# Designing a minibinder for the chloroplast ATP synthase epsilon chain

The most distinctive residue at this site is a phenylalanine on a β-strand, just after a pair of glycines. It belongs to our target, the chloroplast ATP synthase epsilon chain from Pentapetalae.

Target sequence: MTLNLCVLTHNRIVWDSEVKEIILSTNSGQIGVLPNHAPIATVVDIGILRIRLNDQWLTMALMGGFARIVNNEITIFGKDAEKGSDIDPQEAQQALEIAEANLRKAEGKRQTIEANLALRWARTRVKAINAIS

Starting minibinder, 72 residues: MKEYRNDKGEIEIDALSKSEMLEVFRQLVDKLGEEDPAVITVNGEKLYIVLSKETSDLVFYPEEEYRRYREQ

This is the structural model for those sequences.
Amino acid sequence: MTLNLCVLTHNRIVWDSEVKEIILSTNSGQIGVLPNHAPIATVVDIGILRIRLNDQWLTMALMGGFARIVNNEITIFGKDAEKGSDIDPQEAQQALEIAEANLRKAEGKRQTIEANLALRWARTRVKAINAIS
Amino acid sequence: MKEYRNDKGEIEIDALSKSEMLEVFRQLVDKLGEEDPAVITVNGEKLYIVLSKETSDLVFYPEEEYRRYREQ
């Protein structure tokens, strides 16, 4: 049996095909989803989405959002999402260094909160690259 | 276009089809400001979507994080 996974952002469809299983990071922890899972709707945290195709696992970096699962249909809306295989390792490492520098330079409560979120995203992107091997 | 907000001005994502979800989020991108967040309910939980003045980008806040964001 399979699940129909659709991962969206505000401007594009990042993934739209059948999968065997996913592992999703939510605000309450990780959940594993197999076919015939009970209906759920949940907030998605910044983290790695793992996708199983037959015997292979793929990764996607997700920058928060929400997910709905019903009748073997999974819809994930994220603020941003990138397949690990689509991420340029050099660009991701440079973005991480920039995010680290921006956190060190951040002044005030809001700028610090946003810099920390950007750093979490940058770390997640790098992690998504490494997890696909 | 179709109005998706309930009586409280909140979008109840549980009631939307996949195509309706796409349309709602496309509309949100066009209209958001920091002082007028979109509020989405998901299985009784709230997600706040705010346009940051500092980055000109959307920021998604779970309810506890949004509360902290508003309190200075």

Nothing here is measured, as every structure and outcome comes from a prediction. Each trial mutates the parent, meaning the best design so far. Residues belong to the binder unless I mark them as the target's.

## The binder's helices, loops and second strand

Trial 1 combines L22Y in helix 1, D36N in a loop and R70D in helix 2. The starting design has no reliable placement on the target, so there are no old contacts to describe. With these mutations, the binder is predicted to outbind it by a wide margin, and all three carry forward.

Y22 rests against target N11 and hydrogen bonds to its backbone, which a leucine side chain cannot do. D70 forms a salt bridge with target R110, where arginine would bring a like charge, while N36 makes no lasting contact. Y22 and D70 are the likely contributors, though neither is tested alone.

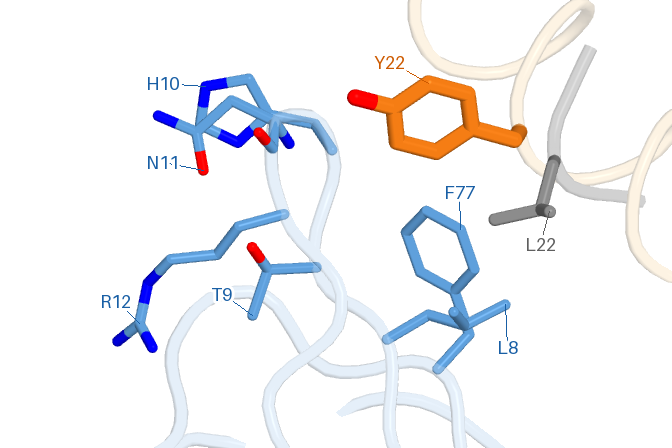
L22Y beside target L8, H10, N11 and F77, with the old side chain gray, the new one orange and target residues blue. Throughout, dashed lines are the polar contacts of just the one model drawn; the text counts only contacts that most of the models share.

Trial 2 makes S17E, at a loop serine with no consistent target contact. The complex is expected to form far less readily than the parent's, and the model can no longer place the binder reliably. A longer, charged side chain might disturb the loop in this particular parent, but the contacts offer no explanation.

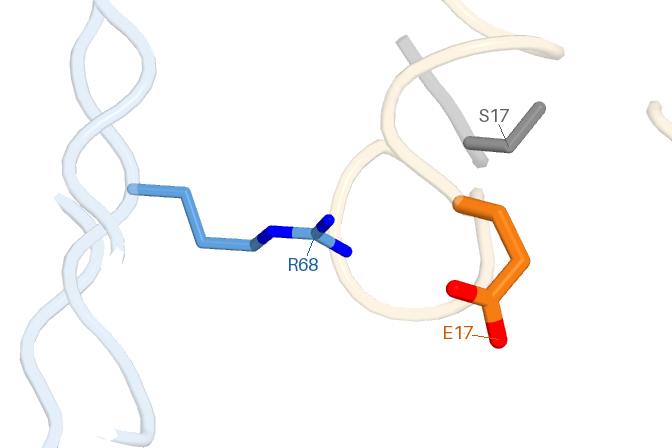
S17E near target R68.

Trial 3 pairs L47P in strand 2 with T55D in a loop. L47 lies against target G65, and T55 just grazes target E114. Predicted affinity declines steeply, with no dependable binding pose. Proline removes a backbone NH and suits strands poorly, while aspartate could repel target E114, so either might be responsible.

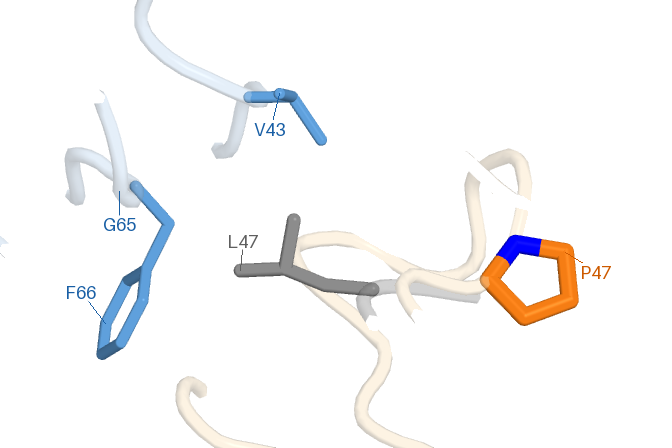
L47P overlaid on the parent's pose, with target V43, G65 and F66.

Trial 4 brings L16W, P62V and Q72Y. Loop residue L16 hydrogen bonds through its backbone to target R68, P62 in strand 3 brushes target V43, and the terminal Q72 brushes target R110. Together they give a badly compromised computed affinity and an uncertain pose. A bulky tryptophan could displace that backbone bond, but the three effects cannot be separated.

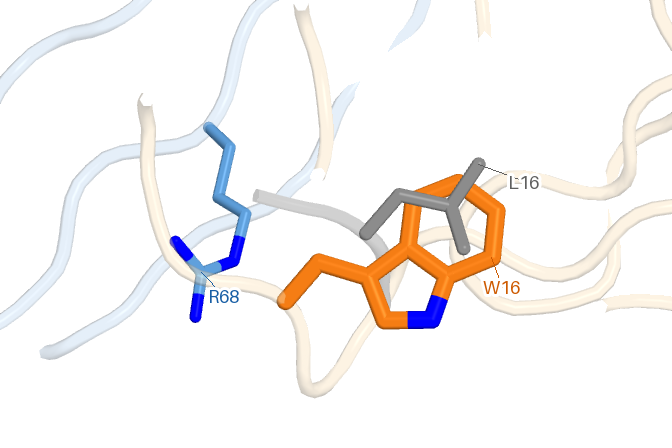
L16W next to target R68.

Trial 5 is L47A alone, shortening the strand 2 leucine that covers target G65. The binder appears, in the model, to fall far short of the parent. A47 only skims target V43. Although I13 gains a backbone hydrogen bond to target R68, D14 loses its contact with target A41, and K18 with target T75. Glycine leaves room for a partner's side chain, and alanine is probably too short to fill it.

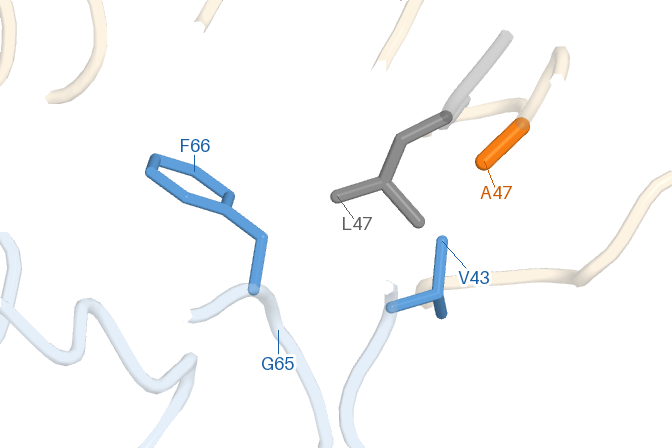
L47A facing target V43, G65 and F66.

Trial 6 changes helix 1 with K18D and M21V. K18 lies against target C6 and T75, and M21 against target F66, T75 and F77. The complex is predicted to form much less readily, and no clear pose emerges. Both replacements are shorter, so lost reach is a plausible cause: valine cannot extend across two aromatic rings as flexible methionine can. The charge reversal at 18 may also contribute.

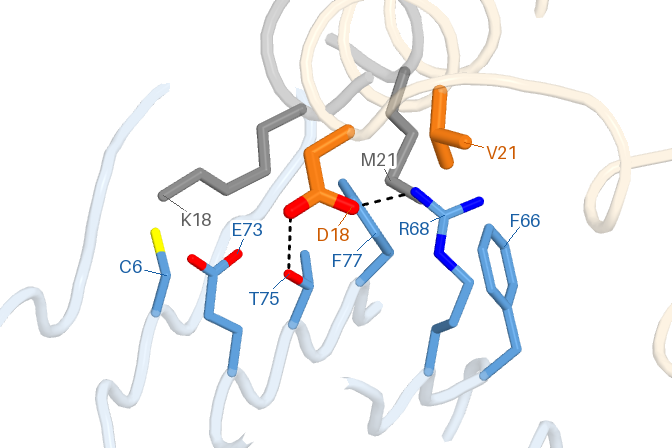
K18D and M21V with target C6, F66, T75 and F77.

Trial 7 makes Y22N, S52N and D70L. Y22 bonds to the backbone of target N11, S52 in strand 2 hydrogen bonds to target E114, and D70 pairs with target R110. Modelled affinity drops sharply, and the binder's position becomes uncertain. Asparagine lacks tyrosine's ring and reach, and leucine cannot form a salt bridge, so several anchors may fail together.

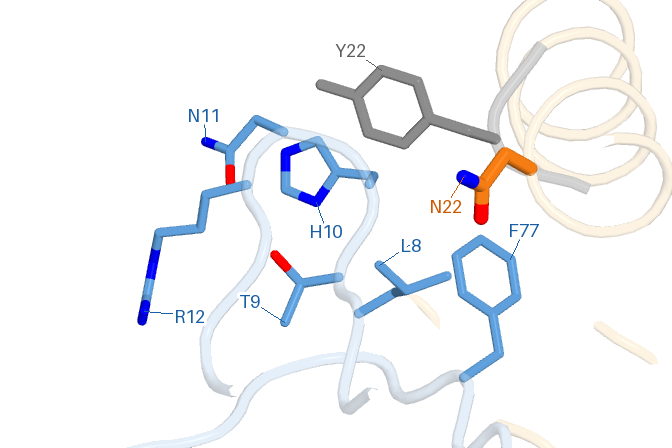
Y22N beside target L8 through R12 and F77.

## The binder's outer loops and third strand

Trial 8 is L32A, in the loop after helix 1, where leucine has no stable contact with the target. It gives an improved predicted affinity, and this variant becomes the parent.

A32 makes no stable contact either. Elsewhere, V42 now meets target V43, and E45 hydrogen bonds to target T42 and the backbone of target V43, while Y61 loses its contact with target I113. The benefit looks indirect, perhaps because a smaller side chain lets the binder settle differently.

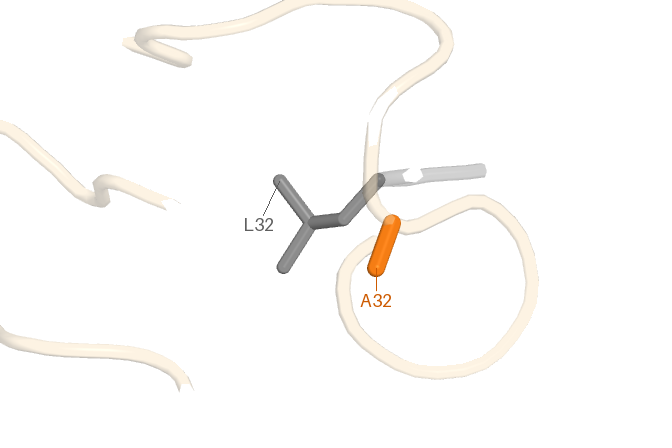
L32A, with no target residue close enough to draw.

Trial 9 reverses a loop charge with E54R, where glutamate hydrogen bonds to target Q111. With arginine in place, the binder is predicted to underperform the parent. R54 leans on target Q111 without that bond and forms a salt bridge with target E114. Meanwhile E34 pairs with target R110 but also approaches the like-charged target E114, and L47 comes off target V43. The new salt bridges apparently fail to repay those costs.

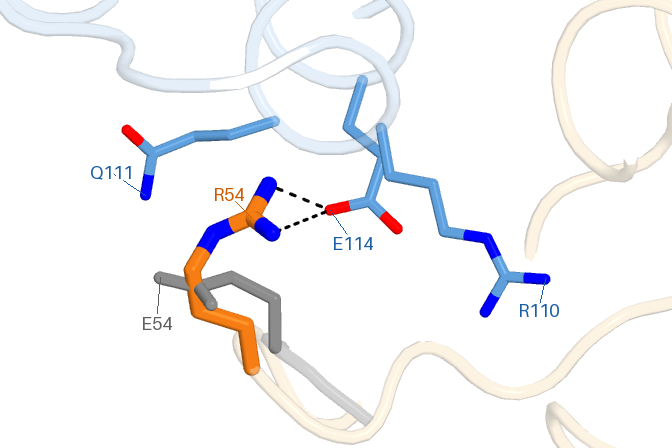
E54R among target R110, Q111 and E114.

Trial 10 makes F60L in strand 3, where the ring rests on target K79. The complex is expected to form about as readily as before, and the parent keeps F60.

Leucine still reaches target K79, suggesting that an aromatic ring is optional here. F25, L47 and Y61 gain contacts with target T9, F66 and I113, respectively. These may offset the loss of V42's contact with target V43 and of E45's hydrogen bonds.

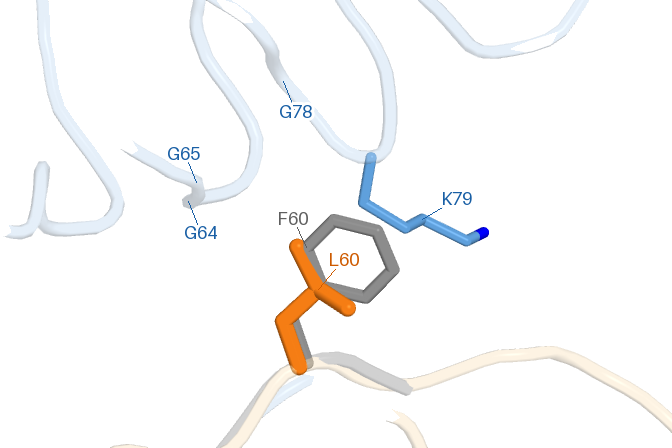
F60L with target G64, G65, G78 and K79.

Trial 11 combines two loop mutations, I13V and E71L. I13 touches target F66, and E71 forms a salt bridge with target K109. For this variant, computed affinity declines. V13 still touches target F66, but L71 finds no steady partner. The lost salt bridge is the likelier cause, though it is not isolated. New contacts from F25 to target T9 and G78, and an N43 hydrogen bond to the backbone of target A41, seem not to compensate.

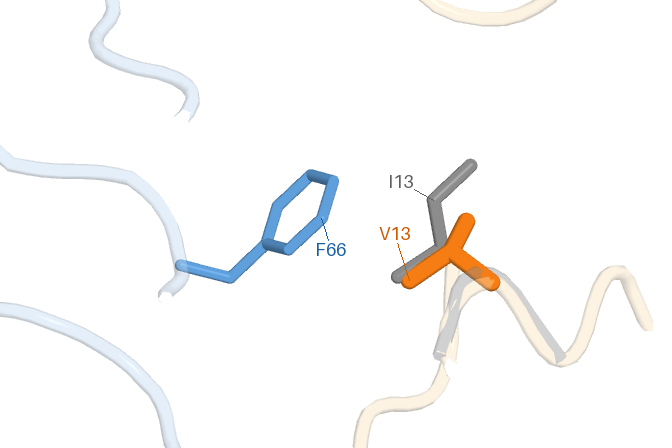
I13V against target F66.

Trial 12 tries F60I, again replacing the ring that sits on target K79. Isoleucine gives a severely reduced predicted affinity. I60 only grazes target G64 and G65. Y22 shifts from target H10 to target L8, and D14 and V42 lose their contacts with target A41 and V43, respectively. Since leucine is tolerated and equally large, shape is the probable issue: isoleucine branches next to the backbone and may not project far enough toward the lysine.

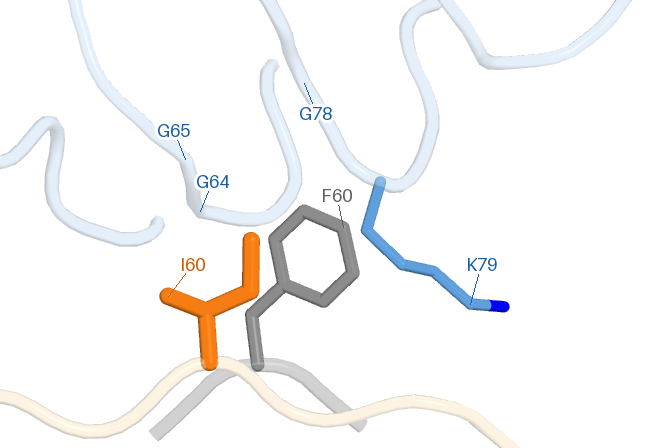
F60I with target G64, G65, G78 and K79.

## Around target A41 and F66

Trial 13 joins V42I in strand 1 with L47G in strand 2. V42 nestles against target A41, T42, V43 and F66, while L47 covers target V43 and G65. The modelled binder falls well behind the parent and has no reliable pose. Removing the leucine side chain could be enough, judging by L47A, though a larger residue at 42 might also crowd the site.

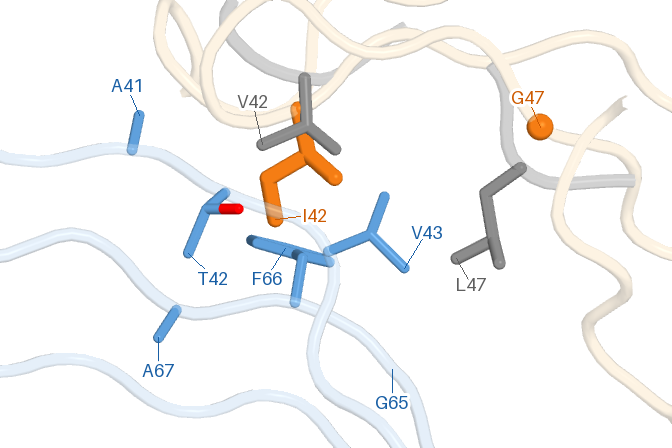
V42I and L47G overlaid on the parent's pose, with target A41, T42, V43, G65 and F66.

Trial 14 is N43I, at a loop residue that touches target A41. The complex is predicted to form far less readily, with no convincing placement. N43 precedes a glycine in the turn between strands 1 and 2. Asparagine readily adopts turn geometries that β-branched isoleucine resists, so the damage may be to the binder's own shape.

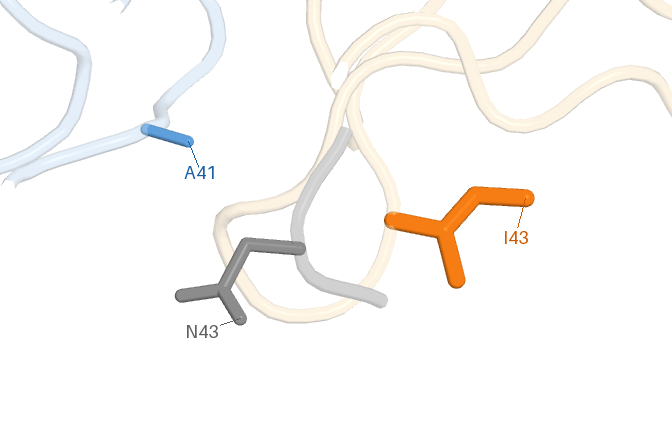
N43I overlaid on the parent's pose, beside target A41.

Trial 15 puts F25K into helix 1, where the ring contacts target H10, F66 and F77. Expected affinity falls a long way, and the model settles on no pose. Lysine probably fails because it replaces a broad, flat surface with a charge that is costly to bury among aromatic rings.

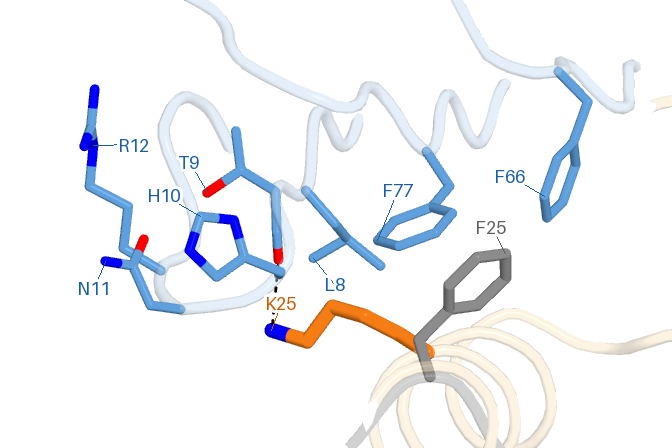
F25K facing target H10, F66 and F77.

## The binder's sheet and its neighbors

Trial 16 makes S52Y, at the strand 2 serine that hydrogen bonds to target E114. It leaves predicted affinity greatly weakened and the pose unresolved. Tyrosine also has a hydroxyl, but holds it much farther out. The position may need a small donor, which would also fit the trial containing S52N.

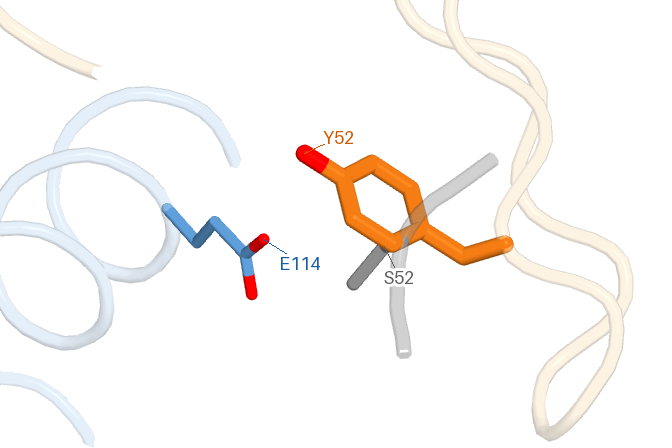
S52Y overlaid on the parent's pose, beside target E114.

Trial 17 is P62F in strand 3, where proline now sits against target V43. With phenylalanine there, the binder is predicted to bind less well than the parent.

F62 spreads over target N27, V43, V44 and D45. F25 also gains target T9, and N43 bonds to the backbone of target A41. However, Y22 leaves target H10, and E45 loses its hydrogen bonds to target T42 and V43. The larger ring may buy its contacts at the expense of the overall fit.

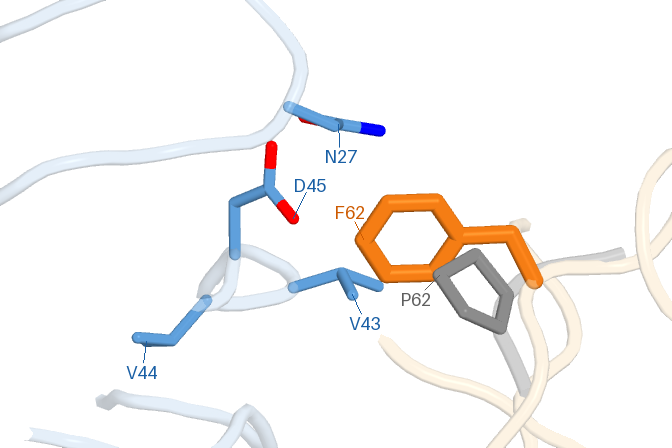
P62F with target N27, V43, V44 and D45.

Trial 18 combines S17E in a loop with V59A in strand 3. S17 has no persistent target contact, and V59 only brushes target L117. The complex is expected to form more readily, and both mutations are kept.

E17 just grazes target R68, as A59 does target L117. The clearer changes are in helix 1: Y22 trades target H10 for target L8 as a packing partner, F25 gains target T9, and D30 hydrogen bonds to target H10. Elsewhere, D57 loses its salt bridge with target K79. A subtle repositioning may explain the gain. S17E fares badly alone in trial 2, so its effect may depend on V59A, L32A or both.

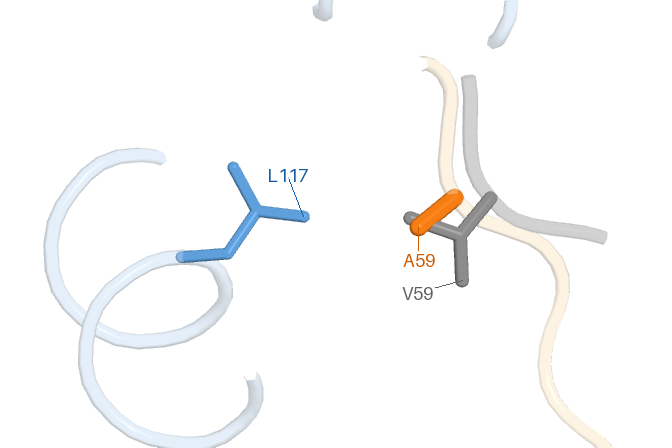
V59A near target L117.

## The interface as a whole

The best design comes from trial 18 and is predicted to bind far better than the start. It carries S17E, L22Y, L32A, D36N, V59A and R70D.

Final sequence: MKEYRNDKGEIEIDALEKSEMYEVFRQLVDKAGEENPAVITVNGEKLYIVLSKETSDLAFYPEEEYRRYDEQ

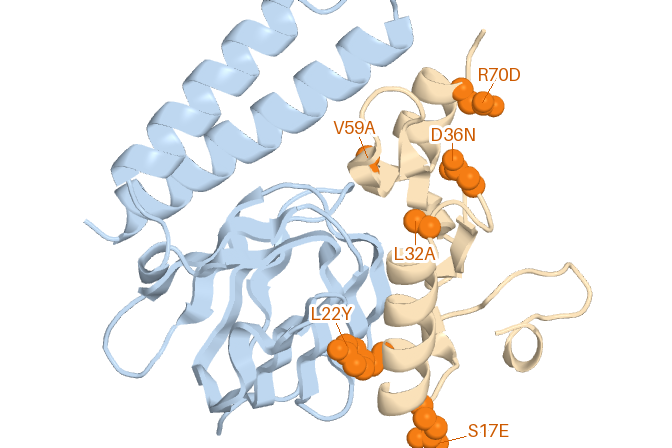
The final complex, with the target pale blue, the binder pale orange and side chains that differ from the start as orange spheres.

The predictions favor a nonpolar cover over target F66 and F77, supplied by flexible M21 and aromatic Y22 and F25, with Y22 also bonding to the backbone of the target's H10–N11 loop. Beside it, they favor V42 against target A41 and F66, a full-length leucine at 47 over target V43 and G65, and phenylalanine or leucine at 60 against target K79. Asparagine suits the turn at 43, and compact proline suits 62.

Along the target's helix, the preferred partners are polar: small S52 for target E114, E54 for target Q111, and acidic D70 and E71 for target R110 and K109.

The predictions argue against shortening 47, putting lysine at 25, using isoleucine at 43 or 60, and adding large rings at 52 or 62. They can reward smaller side chains at the margins, as at 32, but judge any such mutation in its own parent and across the whole interface, since extra local contacts can come with weaker predicted binding.